# Side-chain edits at the interface of a nanobody and a DUF493 domain-containing protein

Target, a DUF493 domain-containing protein from unclassified Bacteroidota: MESKSLDYNNLLFHLVKDFSWPNEYMFKFIVPFDVSSLNELKALFHSKAKVSHRESKNGKYISLTALQIMENPDEVIEIYLKAEKIKDIIAL

Starting nanobody (VHH): QVQLVESGGGLVQAEGSLRLSCLVSGDASNVLILGWYRQAPGKQREFVARIFLPGGIEYADSVRGRFTISKDNSKKTLYLQMGSLQPEDTAVYYCRLLSGTVYWGQGTQVTVSS

Backbone model:
Amino acid sequence: MESKSLDYNNLLFHLVKDFSWPNEYMFKFIVPFDVSSLNELKALFHSKAKVSHRESKNGKYISLTALQIMENPDEVIEIYLKAEKIKDIIAL
Amino acid sequence: QVQLVESGGGLVQAEGSLRLSCLVSGDASNVLILGWYRQAPGKQREFVARIFLPGGIEYADSVRGRFTISKDNSKKTLYLQMGSLQPEDTAVYYCRLLSGTVYWGQGTQVTVSS
Repeated sequence: MESKSLDYNNLLFHLVKDFSWPNEYMFKFIVPFDVSSLNELKALFHSKAKVSHRESKNGKYISLTALQIMENPDEVIEIYLKAEKIKDIIAL
Repeated sequence: QVQLVESGGGLVQAEGSLRLSCLVSGDASNVLILGWYRQAPGKQREFVARIFLPGGIEYADSVRGRFTISKDNSKKTLYLQMGSLQPEDTAVYYCRLLSGTVYWGQGTQVTVSS
């Protein structure tokens, strides 16, 4: 599986084997600096998620961190797959 | 392109059993997760059981011990063996496949009478 930096099969294997669930999972993403991309990204998370973001020094990108209680590995993969549809997104 | 077709639903008495099947057709080479969900009238669709293709099986608490999920790779079929059925298990049951995107089947009705 090829995506912008994610091997979903390997990620899913580790989510199942190395984590316990429910889990407060940390997502980190980089998107281009524009309101539309940031809003699309924020919309992936529950209103109770702990979301923060900061601009890059050159003003071209936004780094977003989200901490959200995830019930299982399936939910984590779904967030990554939805995020992947955002233009020029990078998952860390 | 993936297509999912459920079968095996029907009317059954309380404490009875049914086996649901989900035939997977099309390009399933990148499958990550296979599962069953259900939706009772007036309720949101809810998780029932899933298989993580790298390994692992999960069940909803309400069905643990009564339902068994399995697959047969040679037949490209996902199964849900349902035992000790109760009226609250009445729902449309959906097969779900997660790969690069999510695919759903059309659903099969299970009705459990008292």

The site was largely helical. It combined a nonpolar surface (target Y8, L12, F13, V16, P73, I77 and L81) with polar N9 and the acidic residues D74 and E78. All three complementarity-determining regions (CDRs) of the binder reached it. Residues are numbered sequentially along each chain, without an antibody numbering scheme.

Every structure and every effect on binding described here was computed, and none was measured. Each round edited the parent sequence, meaning the best design up to that point, and was compared with it.

## Nonpolar contacts and their neighbours

Round 1 introduced I33F in CDR1, where the isoleucine had packed against target L12 and D74. With the parent sequence as the baseline, I33F sharply lowered predicted affinity. The variant could not be placed reliably on the target. A rigid aromatic ring may have been too large for the space the isoleucine filled.

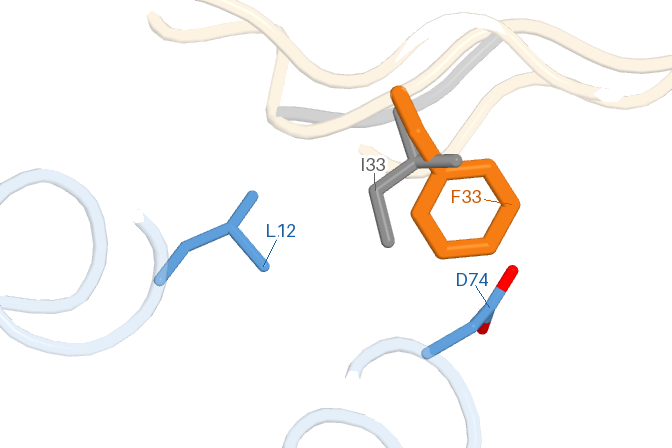
I33F overlaid on the parent pose near target L12 and D74, with the old side chain gray, the new one orange and target residues blue. In every panel, a dashed line is a polar contact in that particular model; the text goes by what most predictions agree on, which may be fewer bonds.

Round 2 made V102A in CDR3, shortening a valine that only grazed target E78. The parent sequence was predicted to remain by far the better binder, and no dependable complex emerged for the variant. So light a contact does not explain the loss, although the valine may have supported the shape of the loop.

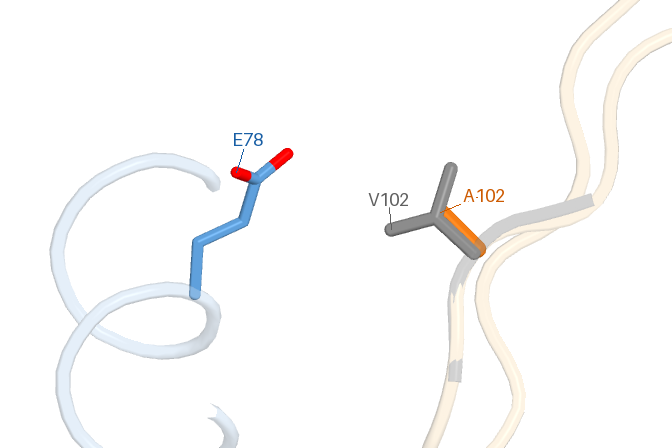
V102A overlaid on the parent pose, with target E78.

In round 3, G55P replaced a CDR2 glycine that brushed target V16. The modelled grip on the target was loosened greatly, and the binding geometry became uncertain. Glycine allows backbone angles that proline forbids, so the edit plausibly distorted the turn beside binder P54, which lay against target N9, L12 and F13.

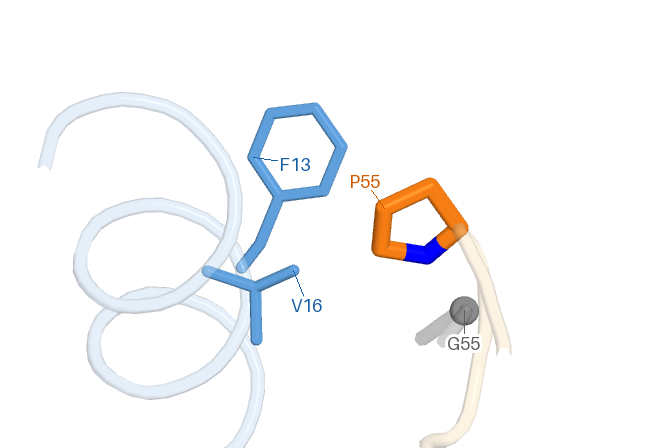
G55P with target F13 and V16.

Round 4 assessed L98V, at a CDR3 leucine packed against target I77 and L81. Predicted binding was stronger than that of the parent sequence, and the edit was carried forward. V98 made only light contact with target D74, I77 and L81, so added packing did not account for the gain. The shorter side chain may have let the surrounding interface settle more comfortably.

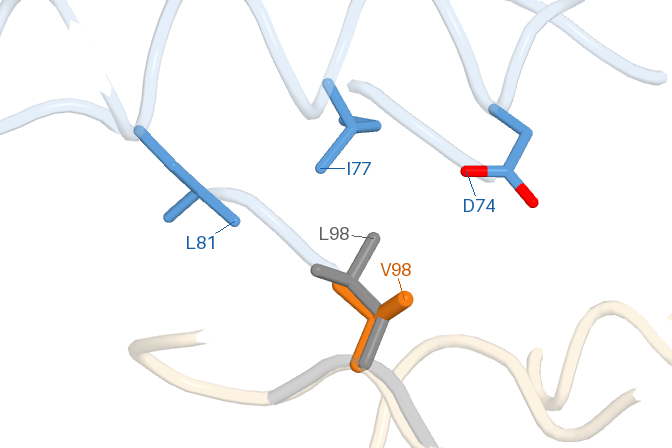
L98V with target D74, I77 and L81.

Round 5 combined L32S, R50T and P54Y. In CDR1, L32 had rested on target Y8 and N9. In CDR2, R50 had formed a salt bridge with target D74, and P54 had covered target L12 and F13. The variant behaved in the model as a severely compromised binder with no well-defined pose. Nonpolar surface, a positive charge and a loop proline were removed together, so the loss could not be assigned to one edit.

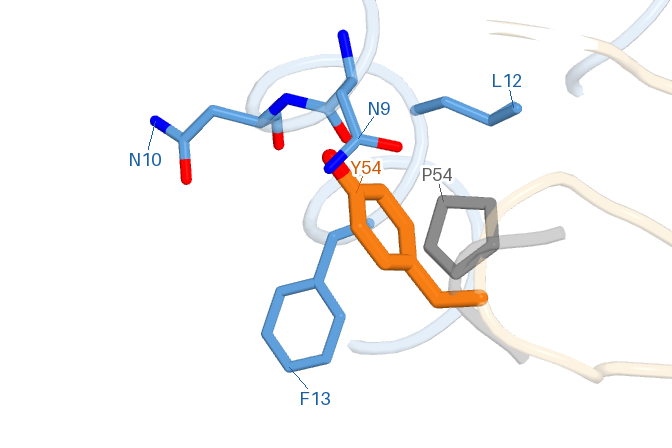
P54Y overlaid on the parent pose, with target N9, N10, L12 and F13.

Round 6 made I33K, again replacing the isoleucine that lay against target L12 and D74. Against the parent sequence, the variant lost heavily on predicted affinity, and its placement was unreliable. A lysine near an aspartate might seem attractive, but its charge would probably have been partly buried beside the target's leucine. Together with I33F, this suggested a preference for a compact aliphatic side chain.

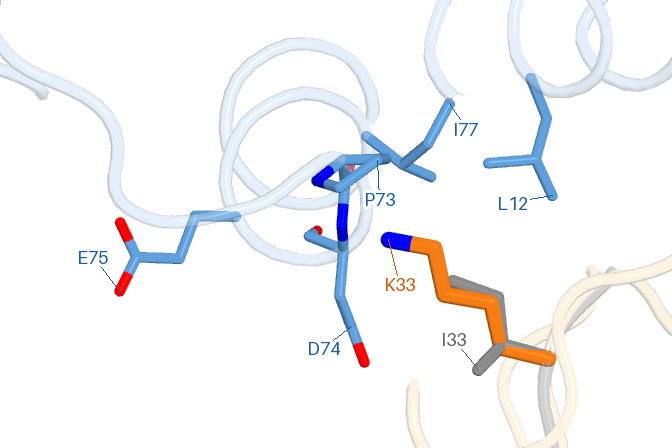
I33K overlaid on the parent pose, with target L12, P73, D74, E75 and I77.

Round 7 brought S99Y, G100V and V102N into CDR3. S99 and G100 had skimmed target L81, and V102 had skimmed target E78. Relative to the parent sequence, the edits greatly reduced expected affinity and left no credible docking arrangement. Added bulk, loss of the flexible glycine or another replacement of V102 could each have disturbed the loop.

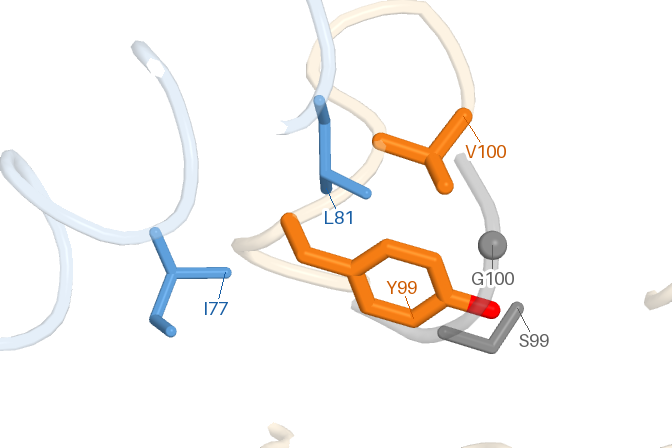
S99Y and G100V overlaid on the parent pose, with target I77 and L81.

## Around target D74

Round 8 introduced F52Y in CDR2, where the phenylalanine ring sat against target L12, V16, P73 and D74. The variant was predicted to outperform the parent sequence and took its place. Y52 kept the same packing partners and added a hydrogen bond to the backbone of target D74. The likely advantage was that a single hydroxyl supplied a polar contact while preserving the fit of the ring.

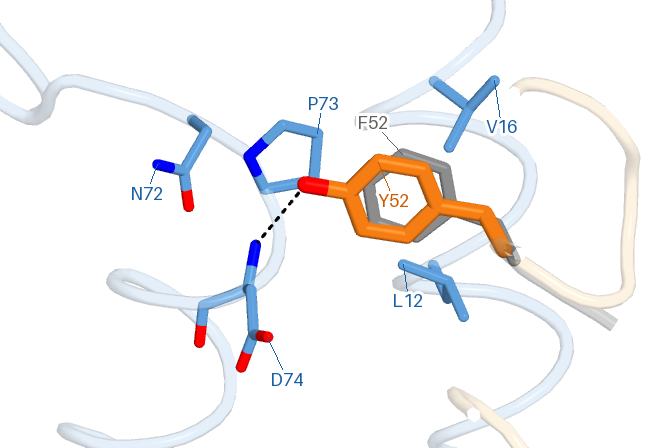
F52Y with target L12, V16, N72, P73 and D74.

In round 9, the binder was altered by R50T alone, removing the arginine that packed against target D74 and paired with its charge. Its predicted hold on the target was weakened greatly. T50 made no lasting contact, and new packing of binder I33 against target L12 and I77 did not compensate. Threonine is short and uncharged, so loss of the salt bridge was the probable cause.

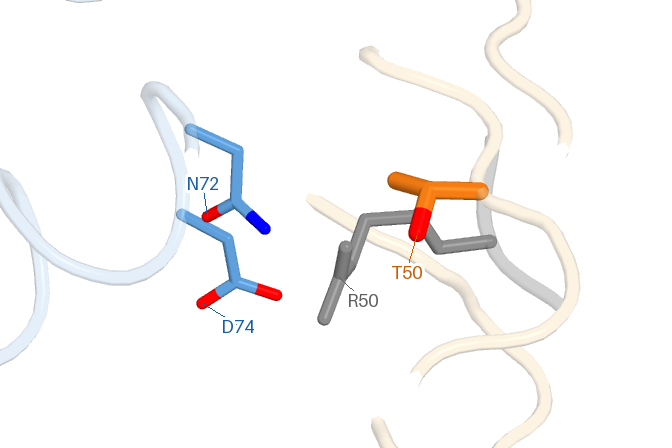
R50T with target N72 and D74.

Round 10 assessed R50T together with E58Y and V98Y. Besides the R50 salt bridge to target D74, the old residues had offered faint contacts: CDR2 E58 with target N72 and P73, and V98 with target D74, I77 and L81. Computed binding was much weaker than that of the parent sequence, with no trustworthy pose. Because R50T had been damaging alone, the result revealed little about either tyrosine.

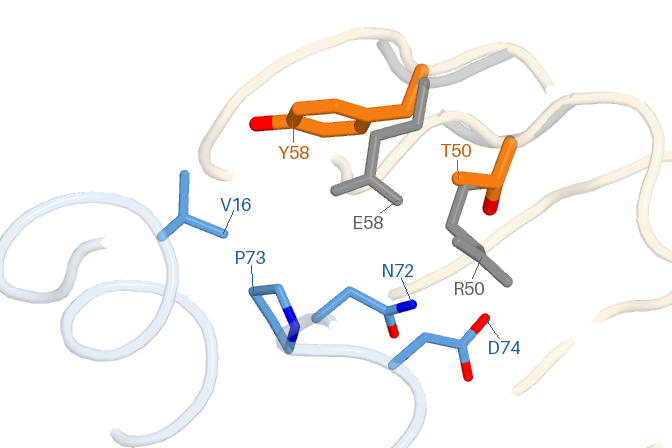
E58Y and R50T overlaid on the parent pose, with target V16, N72, P73 and D74.

Round 11 made P54V, replacing the proline that lay on target L12 and F13. The variant was modelled as a binder roughly equivalent to the parent sequence, which was retained. V54 packed against the same target residues. This spot apparently accepted a small nonpolar side chain without requiring the proline ring.

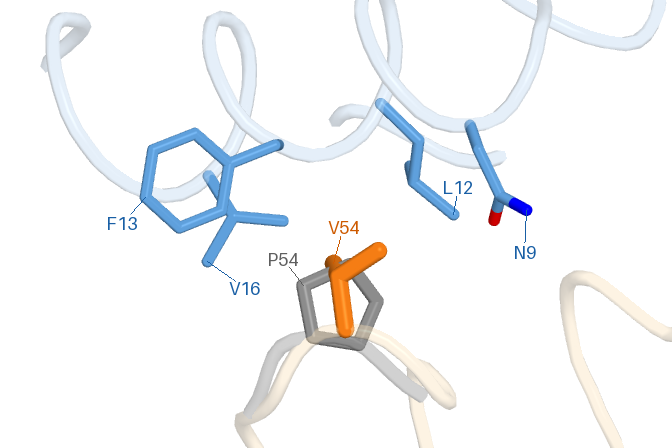
P54V with target N9, L12, F13 and V16.

Round 12 introduced R96N in CDR3, where the arginine had formed salt bridges with target D74 and E78. The variant lost to the parent sequence on predicted affinity by a wide margin, and no convincing complex was obtained. Asparagine has neither the charge nor the reach of arginine, and probably could not engage the acidic pair.

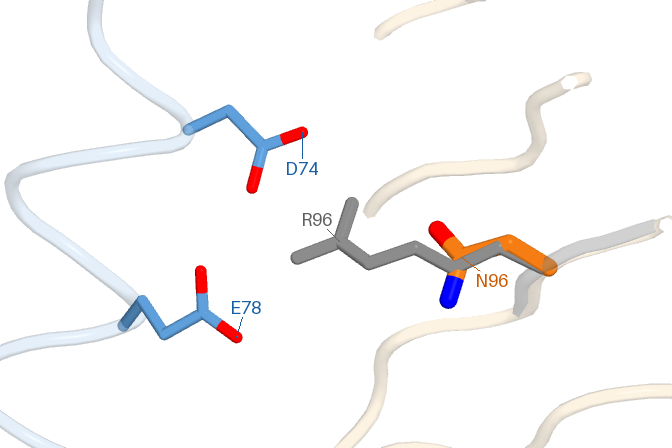
R96N overlaid on the parent pose, with target D74 and E78.

## The helix bearing target L12 and the rim of the site

Round 13 made L32F, at a leucine that now contacted target Y8, N9 and L12. Taking the parent sequence as the baseline, the edit lowered predicted affinity. F32 still packed against target Y8 and N9 but no longer against L12, which binder I33 picked up. The flat ring seemed to follow the helix surface less well than the branched leucine.

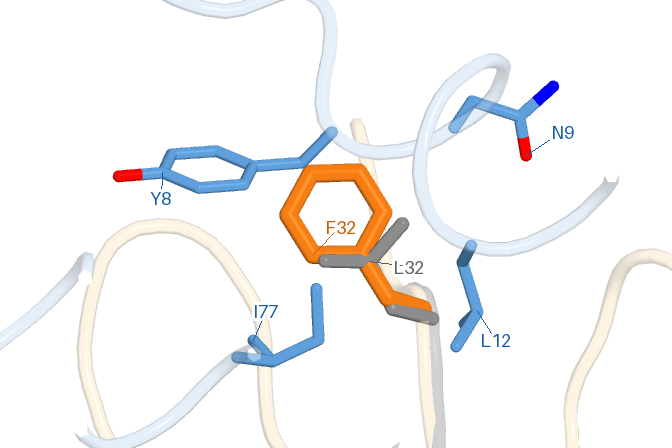
L32F with target Y8, N9, L12 and I77.

Round 14 combined G55L, E58R and V102L. The old residues had touched the target only lightly: G55 at V16, E58 at N72 and P73, and V102 at E78 and L81. The parent sequence was expected to stay much the better binder, and the variant's position on the target was unresolved. The individual effects were inseparable, though the result agreed with earlier hints that binder G55 and V102 supported their loops.

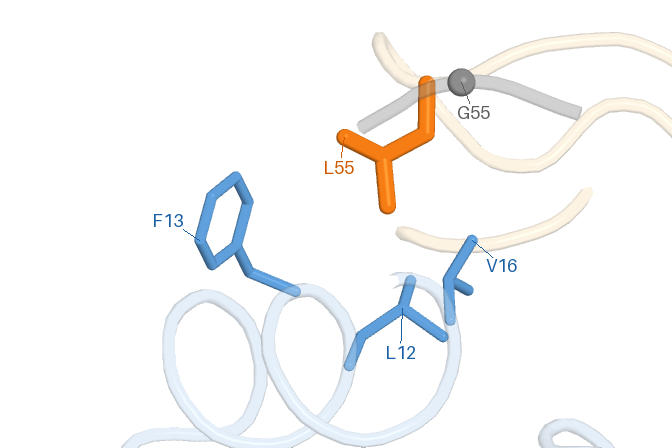
G55L with target L12, F13 and V16.

In round 15, the binder was altered by L53S and G56K in CDR2 and T101D in CDR3. L53 and G56 had made no persistent target contact, while T101 had grazed target L81. The modelled grip was tightened, and all three edits entered the parent sequence. S53 lightly touched target N9 and L12, K56 packed against target V16, and D101 formed a salt bridge with target K85. Binder P54 also gained packing against V16. The new charge pair and the fuller cover of V16 were both plausible contributors, but no edit was tested alone.

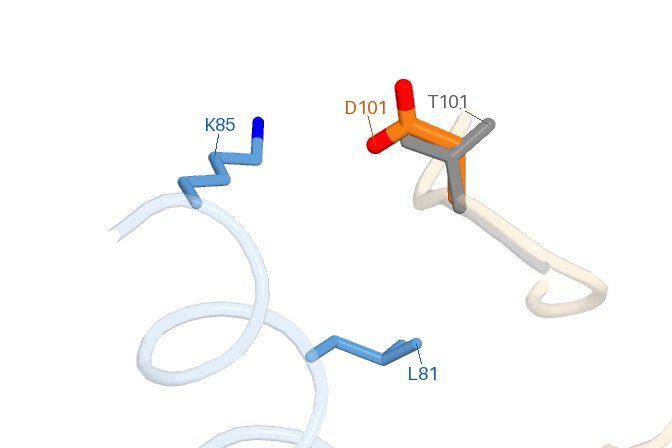
T101D with target L81 and K85.

## The CDR2 face and adjoining loops

Round 16 assessed Y52R, P54E and V98I. Y52 had packed against target L12, V16, P73 and D74 and hydrogen-bonded to the D74 backbone. P54 had covered target L12, F13 and V16, and V98 had brushed target I77 and L81. Predicted binding was far weaker than that of the parent sequence, and no reliable pose was found. Placing charges on a largely nonpolar surface was a likely liability, although the effect of V98I could not be separated.

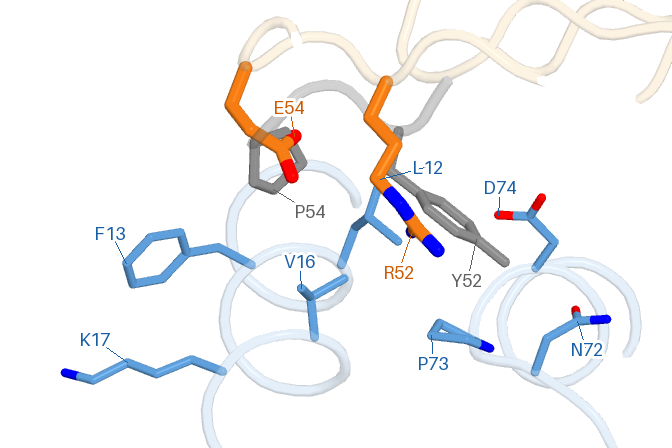
Y52R and P54E with target L12, F13, V16, K17, N72, P73 and D74.

Round 17 made E58L, replacing the glutamate that just reached target N72 and P73. The variant behaved as a badly compromised binder in the prediction. L58 had no stable contact with the target, and the hydrogen bond from binder Y52 to the target D74 backbone disappeared. The glutamate may therefore have helped to position neighbouring binder side chains, a role its own contacts would not reveal.

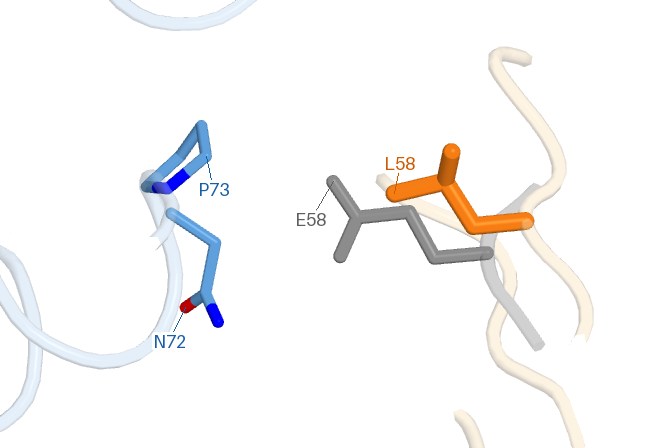
E58L with target N72 and P73.

Round 18 combined N30T and I33N in CDR1 with R50N. N30 had skimmed target N9, while I33 and R50 had packed against target D74, the arginine through a salt bridge as well. Against the parent sequence, the variant lost heavily on computed affinity and could not be docked with confidence. Positions 33 and 50 had each proved sensitive alone, so the effect of N30T remained unknown.

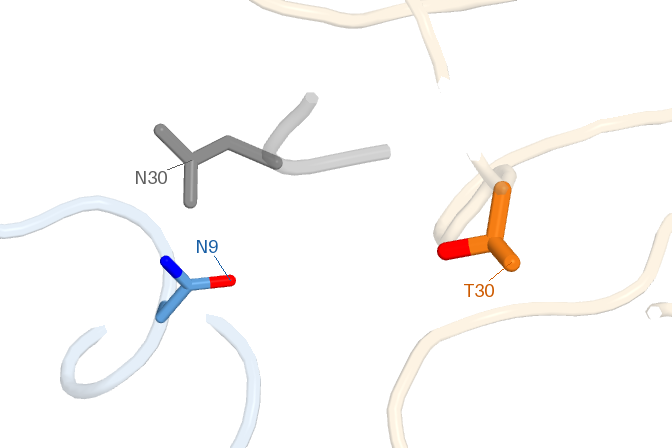
N30T overlaid on the parent pose, with target N9.

Round 19 introduced Y52S, removing the ring that spanned target L12, V16, P73 and D74 and carried the hydrogen bond to the D74 backbone. From the parent baseline, predicted affinity fell steeply, and no clear binding mode remained. Serine kept a hydroxyl, but was presumably too short either to reach that backbone or to cover the nonpolar surface.

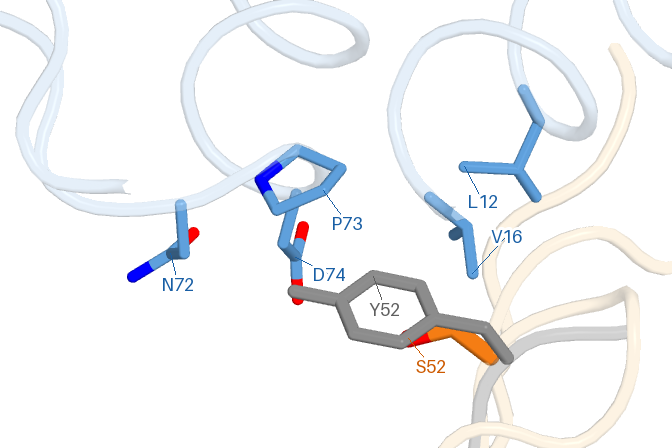
Y52S overlaid on the parent pose, with target L12, V16, N72, P73 and D74.

## What the target asks of a binder

The best design overall came from round 15 and carried F52Y, L53S, G56K, L98V and T101D. It was predicted to bind far better than the starting nanobody, and its interface was modelled with confidence.

Best design: QVQLVESGGGLVQAEGSLRLSCLVSGDASNVLILGWYRQAPGKQREFVARIYSPGKIEYADSVRGRFTISKDNSKKTLYLQMGSLQPEDTAVYYCRLVSGDVYWGQGTQVTVSS

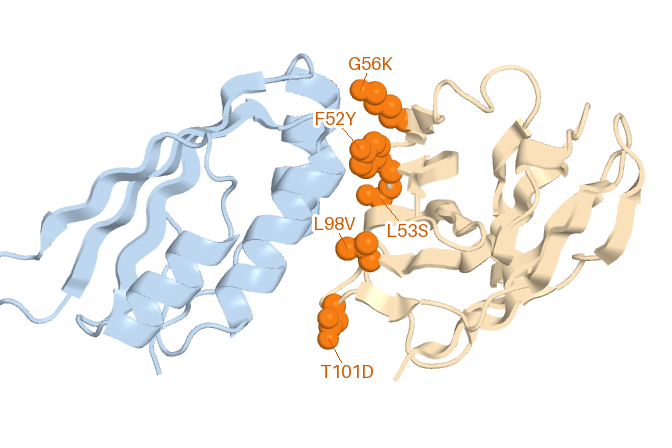
The whole final complex, with the target pale blue, the binder pale orange and side chains that differ from the start as orange spheres.

The predictions favored long, positively charged side chains facing target D74 and E78, supplied by binder R50 and R96. Beside them, they favored an aromatic ring at binder position 52 over target L12, V16 and P73, preferably tyrosine for its backbone hydrogen bond. The other nonpolar positions suited modest aliphatic side chains: leucine at 32, isoleucine at 33, proline or valine at 54, and valine over leucine at 98. At the rim, binder S53, K56 and D101 were favored as a set, with the aspartate meeting target K85.

The predictions argued against aromatic bulk at binder positions 32 and 33, lysine at 33, and short neutral replacements at 50, 52 or 96. They also favored leaving binder G55, E58 and V102 in place, since a single substitution at each was costly despite their slight contact with the target.